Researcher: A phenylalanine sits between two glutamates along a helix of our target, a glutaredoxin family protein from Desulfobulbales. Its sequence is: MTENAMNKMPVRIYSLSTCVHCAALKKMLQRHDIPFEFTDIDLMAKDERRQFLQEIAPYNPQKTFPIIIINNKAIVGFRREMIERELGIS

The starting binder, a nanobody, is: QVQLQESGGGLVQAGGSLRLSCAASGRTNFIYAMGWFRQAPGKEREFVATVYRISGKTVYADFVKGRFTLSRDNAKNMVYLQMNSLKPEDTAVYYCGADLRPAAKFSEEKVDYWGQGTQVTVSS

In silico complex, binder last:
């Protein structure tokens, strides 16, 4: 059904390991059986973390997390209504 | 699993222009950066340009000096390399590459997936 005719790509999350909103997002996806993968950027190697933060600075100057990629779109922050709409669970 | 398909290569006279395209398919949500490398006969593959998914920031090799412009369409998972003021030394096979994780720099050894390449030939 969905995997053959309408491939839904797994959700990608960039998060902080201690972030409450990041944990809430992961729990919401788990409750809805939505597959996802994540990277806790605070646990990355220092040079890679620095490059990541530098790359997103013009787009995310307040360093807001999580950042979630759904359907090739990036959403900054746990913007519940937007995320639910993109996932089709609203 | 990401597949990359280049297009737009060909023969052009010096001073001319070409637009290369790279289409990504598969697990494209996981792509962190996409970009271009090139390889002339008998030379090592060298970095040309990259664009980052989240910010749209572009980075160019010094030798392009504003002659090439990289752009993207994330909804279509497409990356475009507009190549202007082409010189014979730009003759090479151009490869699209995708990196799925952040790295200190976008380099050949960090690229996770490669396209098949597209030939660009610039005649004098």
């Amino acid at each position: 059904m969905t995997e053959n005719a309408m491939n839904k790509m797994p959700v990608r999350i960039y998060s902080l390991s201690t972030c409450v909103h990041c944990a809430a997002l992961k729990k919401m996806l788990q409750r809805h059986d939505i597959p996802f993968e994540f990277t806790d950027i605070d646990l990355m190697a220092k040079d890679e973390r620095r490059q990541f933060l530098q790359e997103i600075a013009p787009y995310n100057p307040q360093k807001t997390f999580p950042i979630i990629i759904i359907n090739n779109k990036a959403i900054v922050g746990f913007r519940r209504e937007m995320i639910e709409r993109e996932l089709g669970i609203s | 699993q990401v597949q990359l398909q280049e297009s737009g290569g060909g023969l052009v006279q010096a001073g001319g222009s070409l637009r290369l395209s790279c289409a990504a398919s598969g697990r494209t949500n996981f792509i962190y950066a996409m970009g271009w490398f090139r390889q002339a006969p008998g030379k090592e593959r060298e970095f040309v340009a990259t664009v980052y998914r989240i910010s749209g920031k572009t980075v160019y090799a010094d030798f392009v000096k504003g002659r090439f412009t990289l752009s993207r369409d994330n909804a279509k998972n497409m990356v475009y390399l507009q190549m202007n003021s082409l010189k014979p030394e730009d003759t090479a096979v151009y490869y699209c590459g995708a990196d799925l994780r952040p790295a200190a720099k976008f380099s050949e050894e960090k690229v996770d997936y490669w396209g098949q390449g597209t030939q660009v030939t610039v005649s004098s």

Both chains are numbered sequentially, without an antibody scheme. How much weight can your answers bear?

Modeller: Every structure and outcome here is computed rather than measured, so each is plausible but unconfirmed.

Researcher: Take the binder's N29→H, in CDR1. What does the asparagine touch?

Modeller: That can't be said, because the starting design has no reliable docking position. The mutant is predicted to bind worse and is just as hard to place, so no contact explains the result.

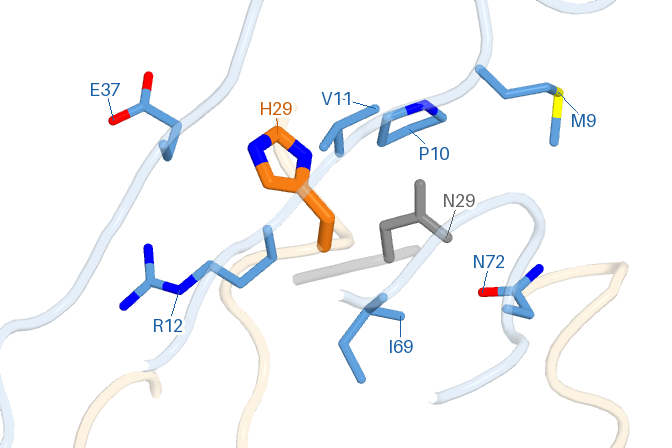
Binder swap N29→H near target M9, P10 and N72, with the old side chain gray, the new one orange and the target's residues blue. Throughout, dashed lines are the polar contacts of just the one model drawn; the text goes by what most predictions agree on, which may be fewer bonds.

Researcher: What about Y32→F in CDR1, Y52→F in CDR2 and R101→G in CDR3 together?

Modeller: None of the old residues has a known partner yet. Predicted binding is weaker, and the placement stays uncertain. Two hydroxyls and a positive charge go at once, so no single swap can be blamed.

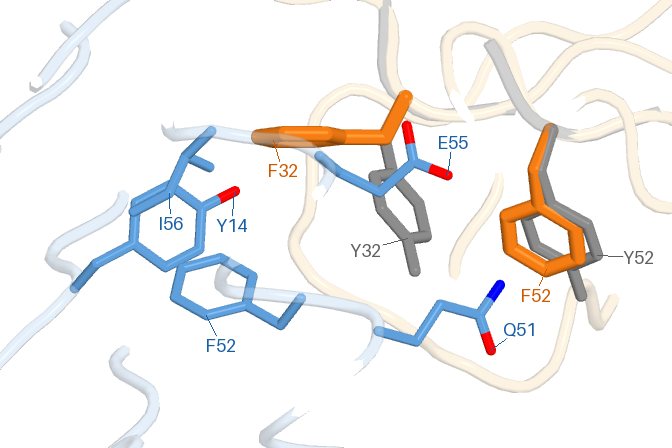
Binder swaps Y32→F and Y52→F, with target Q51, F52 and E55.

Researcher: And T28→S in CDR1?

Modeller: This removes a methyl group from a threonine whose contacts are likewise unknown. The swap is computed to be unfavorable, with no dependable structure to say why.

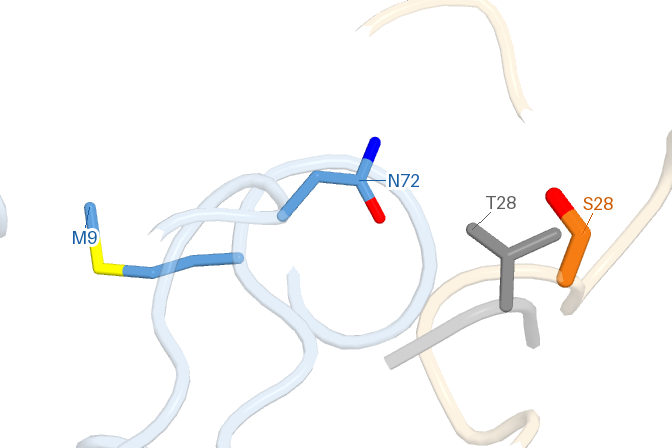
Binder swap T28→S, with target M9 and N72.

Researcher: What does A103→S do in CDR3?

Modeller: It adds a hydroxyl to an alanine with no assignable contacts. This mutant is predicted to bind better and becomes the running best. The nanobody now docks in a defined way, although S103 only grazes the target's Q51. That hardly explains the gain; an effect on loop shape is one possibility.

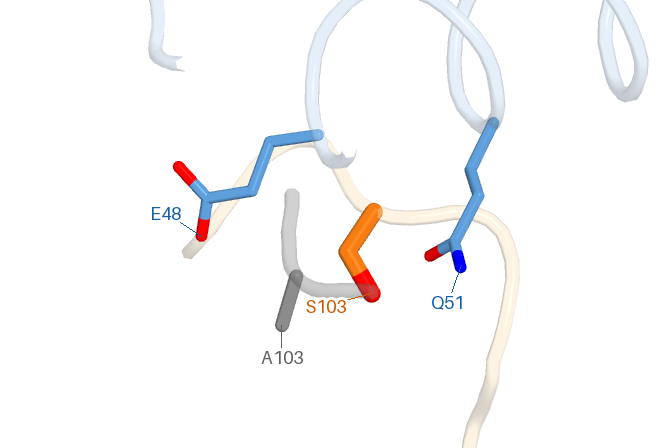
Binder swap A103→S, with target E48 and Q51.

Researcher: With S103 in place, how does N29→H fare?

Modeller: Here N29 rests against the target's M9 and I69 and hydrogen-bonds to the backbone of P10 and N72. The modelled interface deteriorates sharply, and the docking becomes uncertain again. A histidine ring probably cannot reproduce the geometry of the small amide.

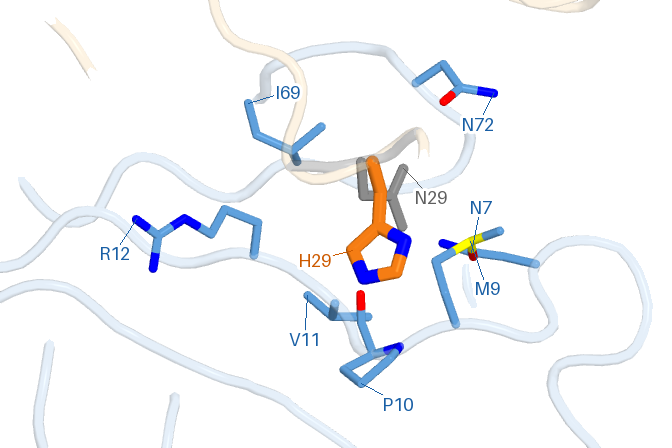
Binder swap N29→H, with target M9, P10, I69 and N72.

Researcher: Suppose N29→S comes with I54→D and S55→H in CDR2.

Modeller: N29 has the contacts just described. I54 lies against the target's Y14, F52, I56 and I67, while S55 hydrogen-bonds to its E55 and touches Y59. The mutant is predicted to bind far more weakly and has no trustworthy placement. Putting aspartate into a hydrophobic patch is likely costly, but any of the swaps could contribute.

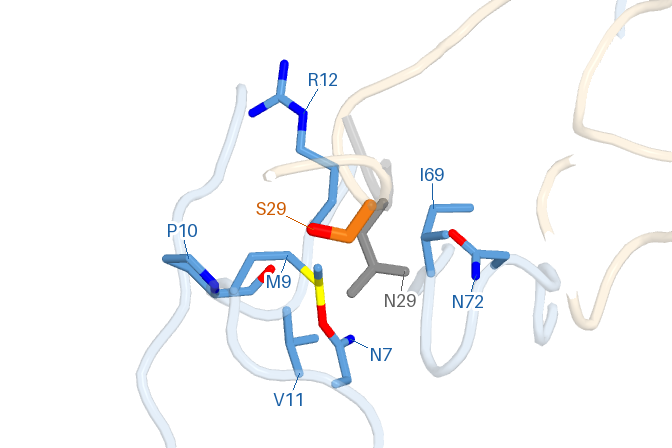
Binder swap N29→S, with target M9, P10, I69 and N72.

Researcher: How about R27→I in CDR1?

Modeller: R27 forms a salt bridge with E37, on a target strand. Predicted binding is much weaker, and the nanobody loses its defined position. Isoleucine cannot pair with a carboxylate, so that charge pair probably helps secure CDR1.

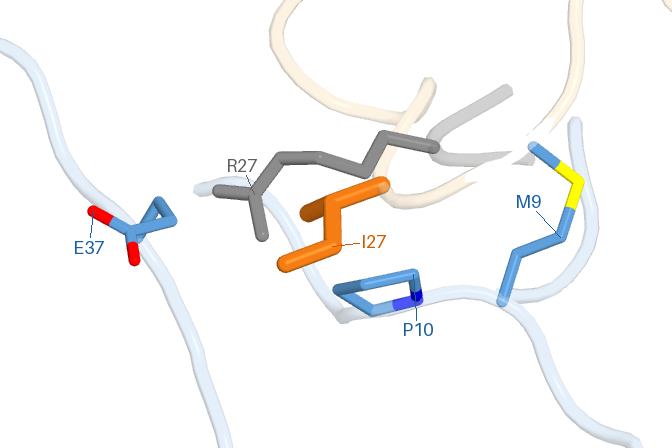
Binder swap R27→I, with target M9, P10 and E37.

Researcher: And K57→R in CDR2, which keeps the charge?

Modeller: The lysine only brushes the target's E55. With arginine the modelled interface improves, and this becomes the running best. R57 makes a salt bridge with E55, and the binder's N29 gains a hydrogen bond to the target's N71 backbone. Arginine's longer reach and flat guanidinium group likely suit the carboxylate better.

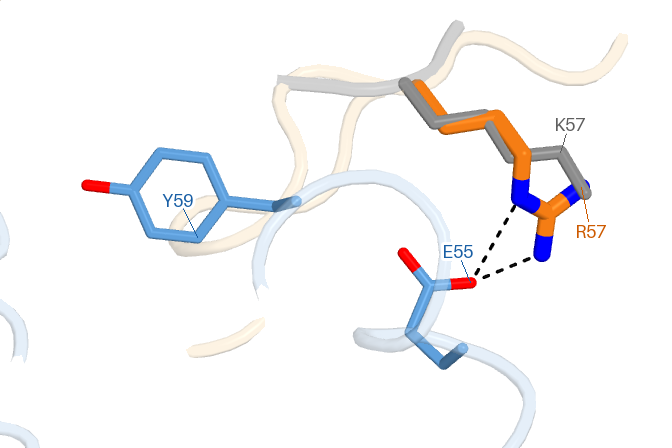
Binder swap K57→R, with target E55 and Y59.

Researcher: What happens with S55→R nearby?

Modeller: The binder's S55 sits against the target's E55 and hydrogen-bonds to it. The swap is computed to be strongly unfavorable, leaving no credible docked structure. Charge alone would favor it, so perhaps this version of the loop cannot accommodate the larger side chain.

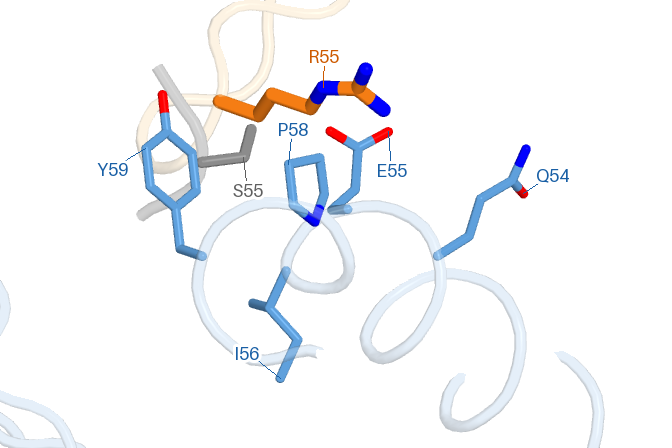
Binder swap S55→R, with target E55, P58 and Y59.

Researcher: Now combine S55→R with R53→M in CDR2 and D99→E in CDR3.

Modeller: S55 still has its bond to the target's E55. R53 leans on the target's I69 and N72, bonding to the latter's backbone, and D99 has no lasting target contact. This mutant is predicted to bind far more tightly, so all three swaps carry forward.

R55 forms a salt bridge with E55, hydrogen-bonds to its backbone and lies against P58 and Y59. In CDR3, R101 and P102 gain contact with the target's E48, while P102 leaves Y14. Neither M53 nor E99 touches the target steadily, yet arginine fared badly without them. One or both may let the loops settle differently; removing R53 might also ease the crowding of positive charges in CDR2.

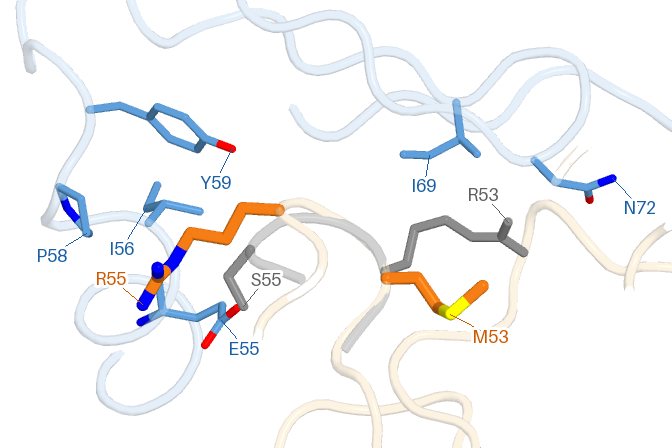
Binder swaps S55→R and R53→M, with target E55, P58, Y59, I69 and N72.

Researcher: In that setting, what does R57→K do?

Modeller: R57 is salt-bridged to the target's E55. The mutant is predicted to bind worse. Lysine touches E55 without forming the bridge, and the binder's R55 loses its own bridge and its contact with P58, shifting toward the target's I56 and A57. R101 also loses its packing against E48. Again, the shape of the charged group seems to matter.

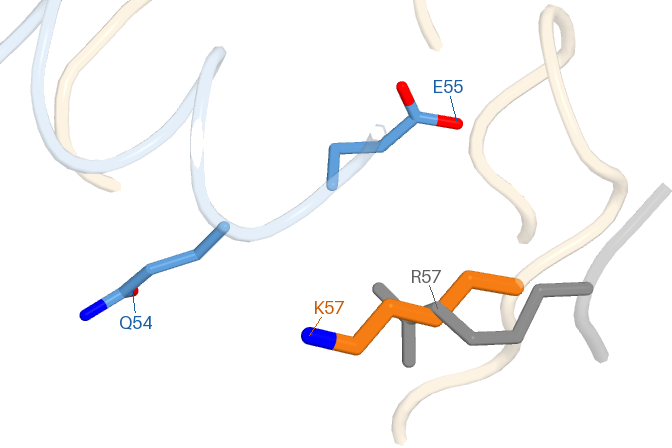
Binder swap R57→K, with target Q54 and E55.

Researcher: Consider N29→S, Y52→I and R101→W together.

Modeller: N29 bonds to the target backbone at P10, N71 and N72. The binder's Y52 rests on the target's E55, and R101 forms a salt bridge with E48. The modelled interface deteriorates severely, and no position can be assigned with confidence. All three CDRs change where they meet the target, so the cost can't be apportioned.

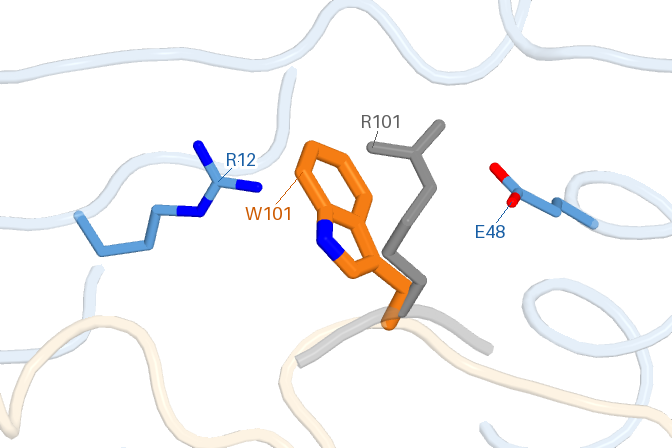
Binder swap R101→W, with target R12 and E48.

Researcher: What about R55→S, keeping M53 and E99?

Modeller: R55 spans the target's E55, P58 and Y59. With serine, predicted binding is far weaker. S55 hydrogen-bonds to E55 and touches Y59, but the salt bridge, backbone bond and P58 contact are gone, as is R101's packing on E48. So arginine does contribute, though it has paid off only alongside its companion swaps.

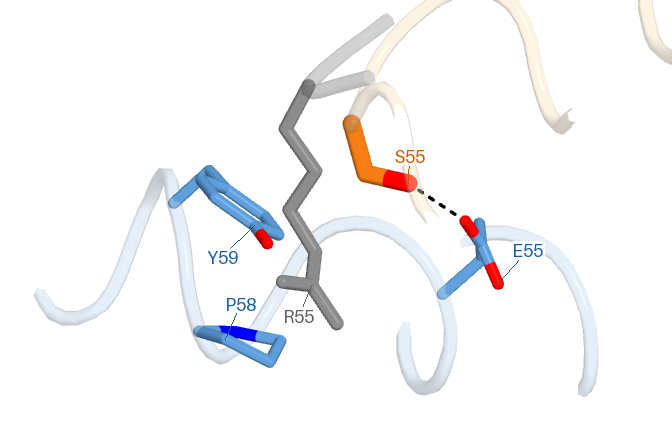
Binder swap R55→S, with target E55, P58 and Y59.

Researcher: And P102→V in CDR3?

Modeller: The proline nestles against the target's M44, E48 and F52. Predicted binding is essentially unchanged, so the running best keeps proline. Valine meets the same residues. Elsewhere, the binder's F30 gains a backbone hydrogen bond to R12 and Y32 engages Q51, while R101 loses its packing on E48. A compact nonpolar side chain seems sufficient here.

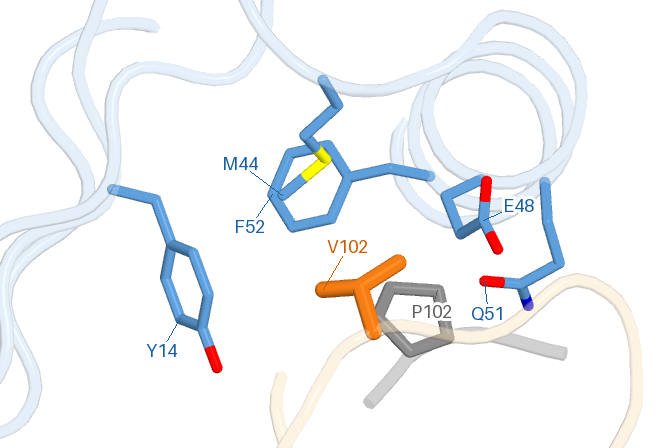
Binder swap P102→V, with target M44, E48 and F52.

Researcher: What does N29→S do by itself?

Modeller: N29 is tucked against the target's M9 and I69, bonded to the backbone of P10, N71 and N72. The mutant is predicted to bind much more weakly. Serine merely touches P10, and the binder's T28 loses its hydrogen bond to N72. Though polar, serine is probably too short to link those backbone groups as an amide can.

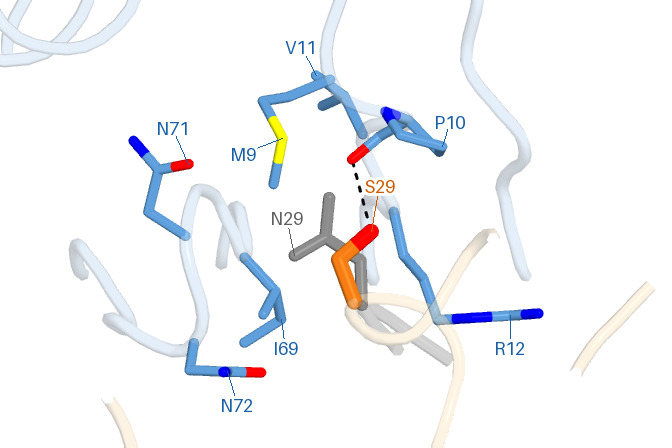
Binder swap N29→S, with target M9, P10, I69, N71 and N72.

Researcher: How does I54→A fare?

Modeller: I54 sits in the patch formed by the target's Y14, F52 and I56. Trimming it is computed to be highly unfavorable, and the docking becomes unreliable. Alanine is nonpolar too, so the patch likely needs enough bulk to cover it.

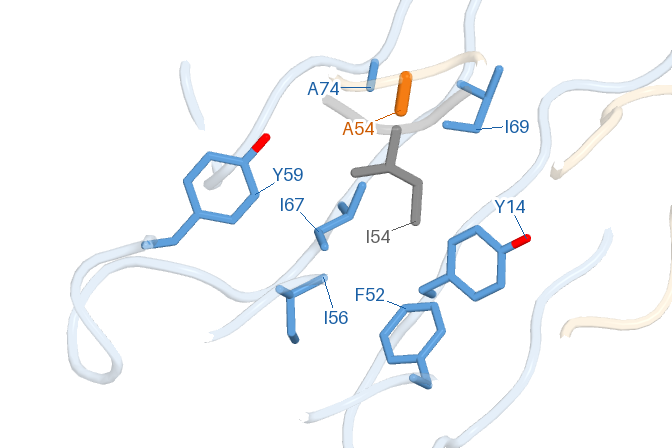
Binder swap I54→A, with target Y14, F52 and I56.

Researcher: And N29→F?

Modeller: The asparagine has the same backbone bonds and the same packing against the target's M9 and I69. The mutant is predicted to bind far worse. The nanobody shifts, leaving F29 against P10 alone. The binder's T28, I54 and R101 lose contacts with N72, F52 and E48 respectively, and new ones to the target's D47, Q51 and Y59 evidently don't compensate. A phenyl ring is bulkier and cannot make the amide's hydrogen bonds.

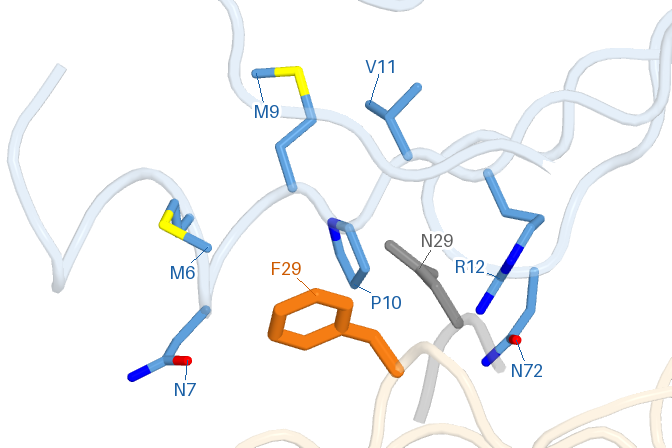
Binder swap N29→F, with target M9, P10 and N72.

Researcher: Which design comes out best overall?

Modeller: The one carrying R53→M, S55→R, K57→R, D99→E and A103→S. It is predicted to bind far better than the start, with a confidently modelled interface: QVQLQESGGGLVQAGGSLRLSCAASGRTNFIYAMGWFRQAPGKEREFVATVYMIRGRTVYADFVKGRFTLSRDNAKNMVYLQMNSLKPEDTAVYYCGAELRPSAKFSEEKVDYWGQGTQVTVSS

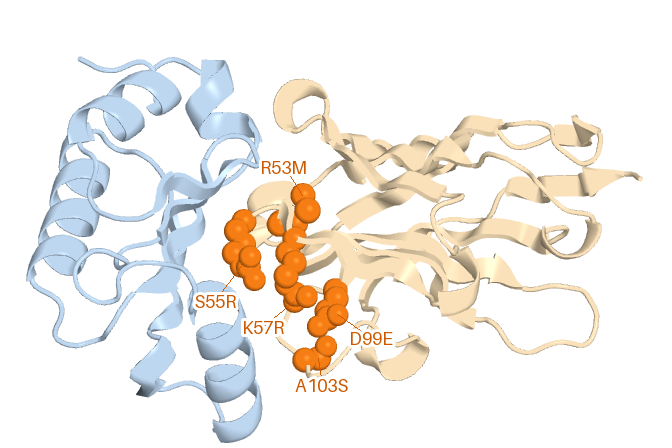
The final complex, with the target pale blue, the binder pale orange and the side chains that differ from the start as orange spheres.

Researcher: So what does this target want from a binder?

Modeller: The predictions favor two anchors: asparagine at binder position 29, bonding to the target backbone at P10, N71 and N72, and a bulky hydrophobic residue like isoleucine at 54, covering Y14, F52 and I56. Around them, they favor arginines facing glutamates: binder 27 with target E37, and 55 and 57 with E55, although arginine at 55 helps only in the design that also has M53 and E99. Proline or valine suits 102, and serine is preferred to alanine at 103, for unclear reasons.

R101 also pairs with the target's E48, the binder's F30, Y32 and Y52 add aromatic packing, and T28 and framework N74 and N77 bond to the target's N72, though these contributions are less well established.

The predictions argue against histidine, serine or phenylalanine at 29, shrinking 54, losing the charge at 27, and treating lysine as a stand-in for arginine at 57.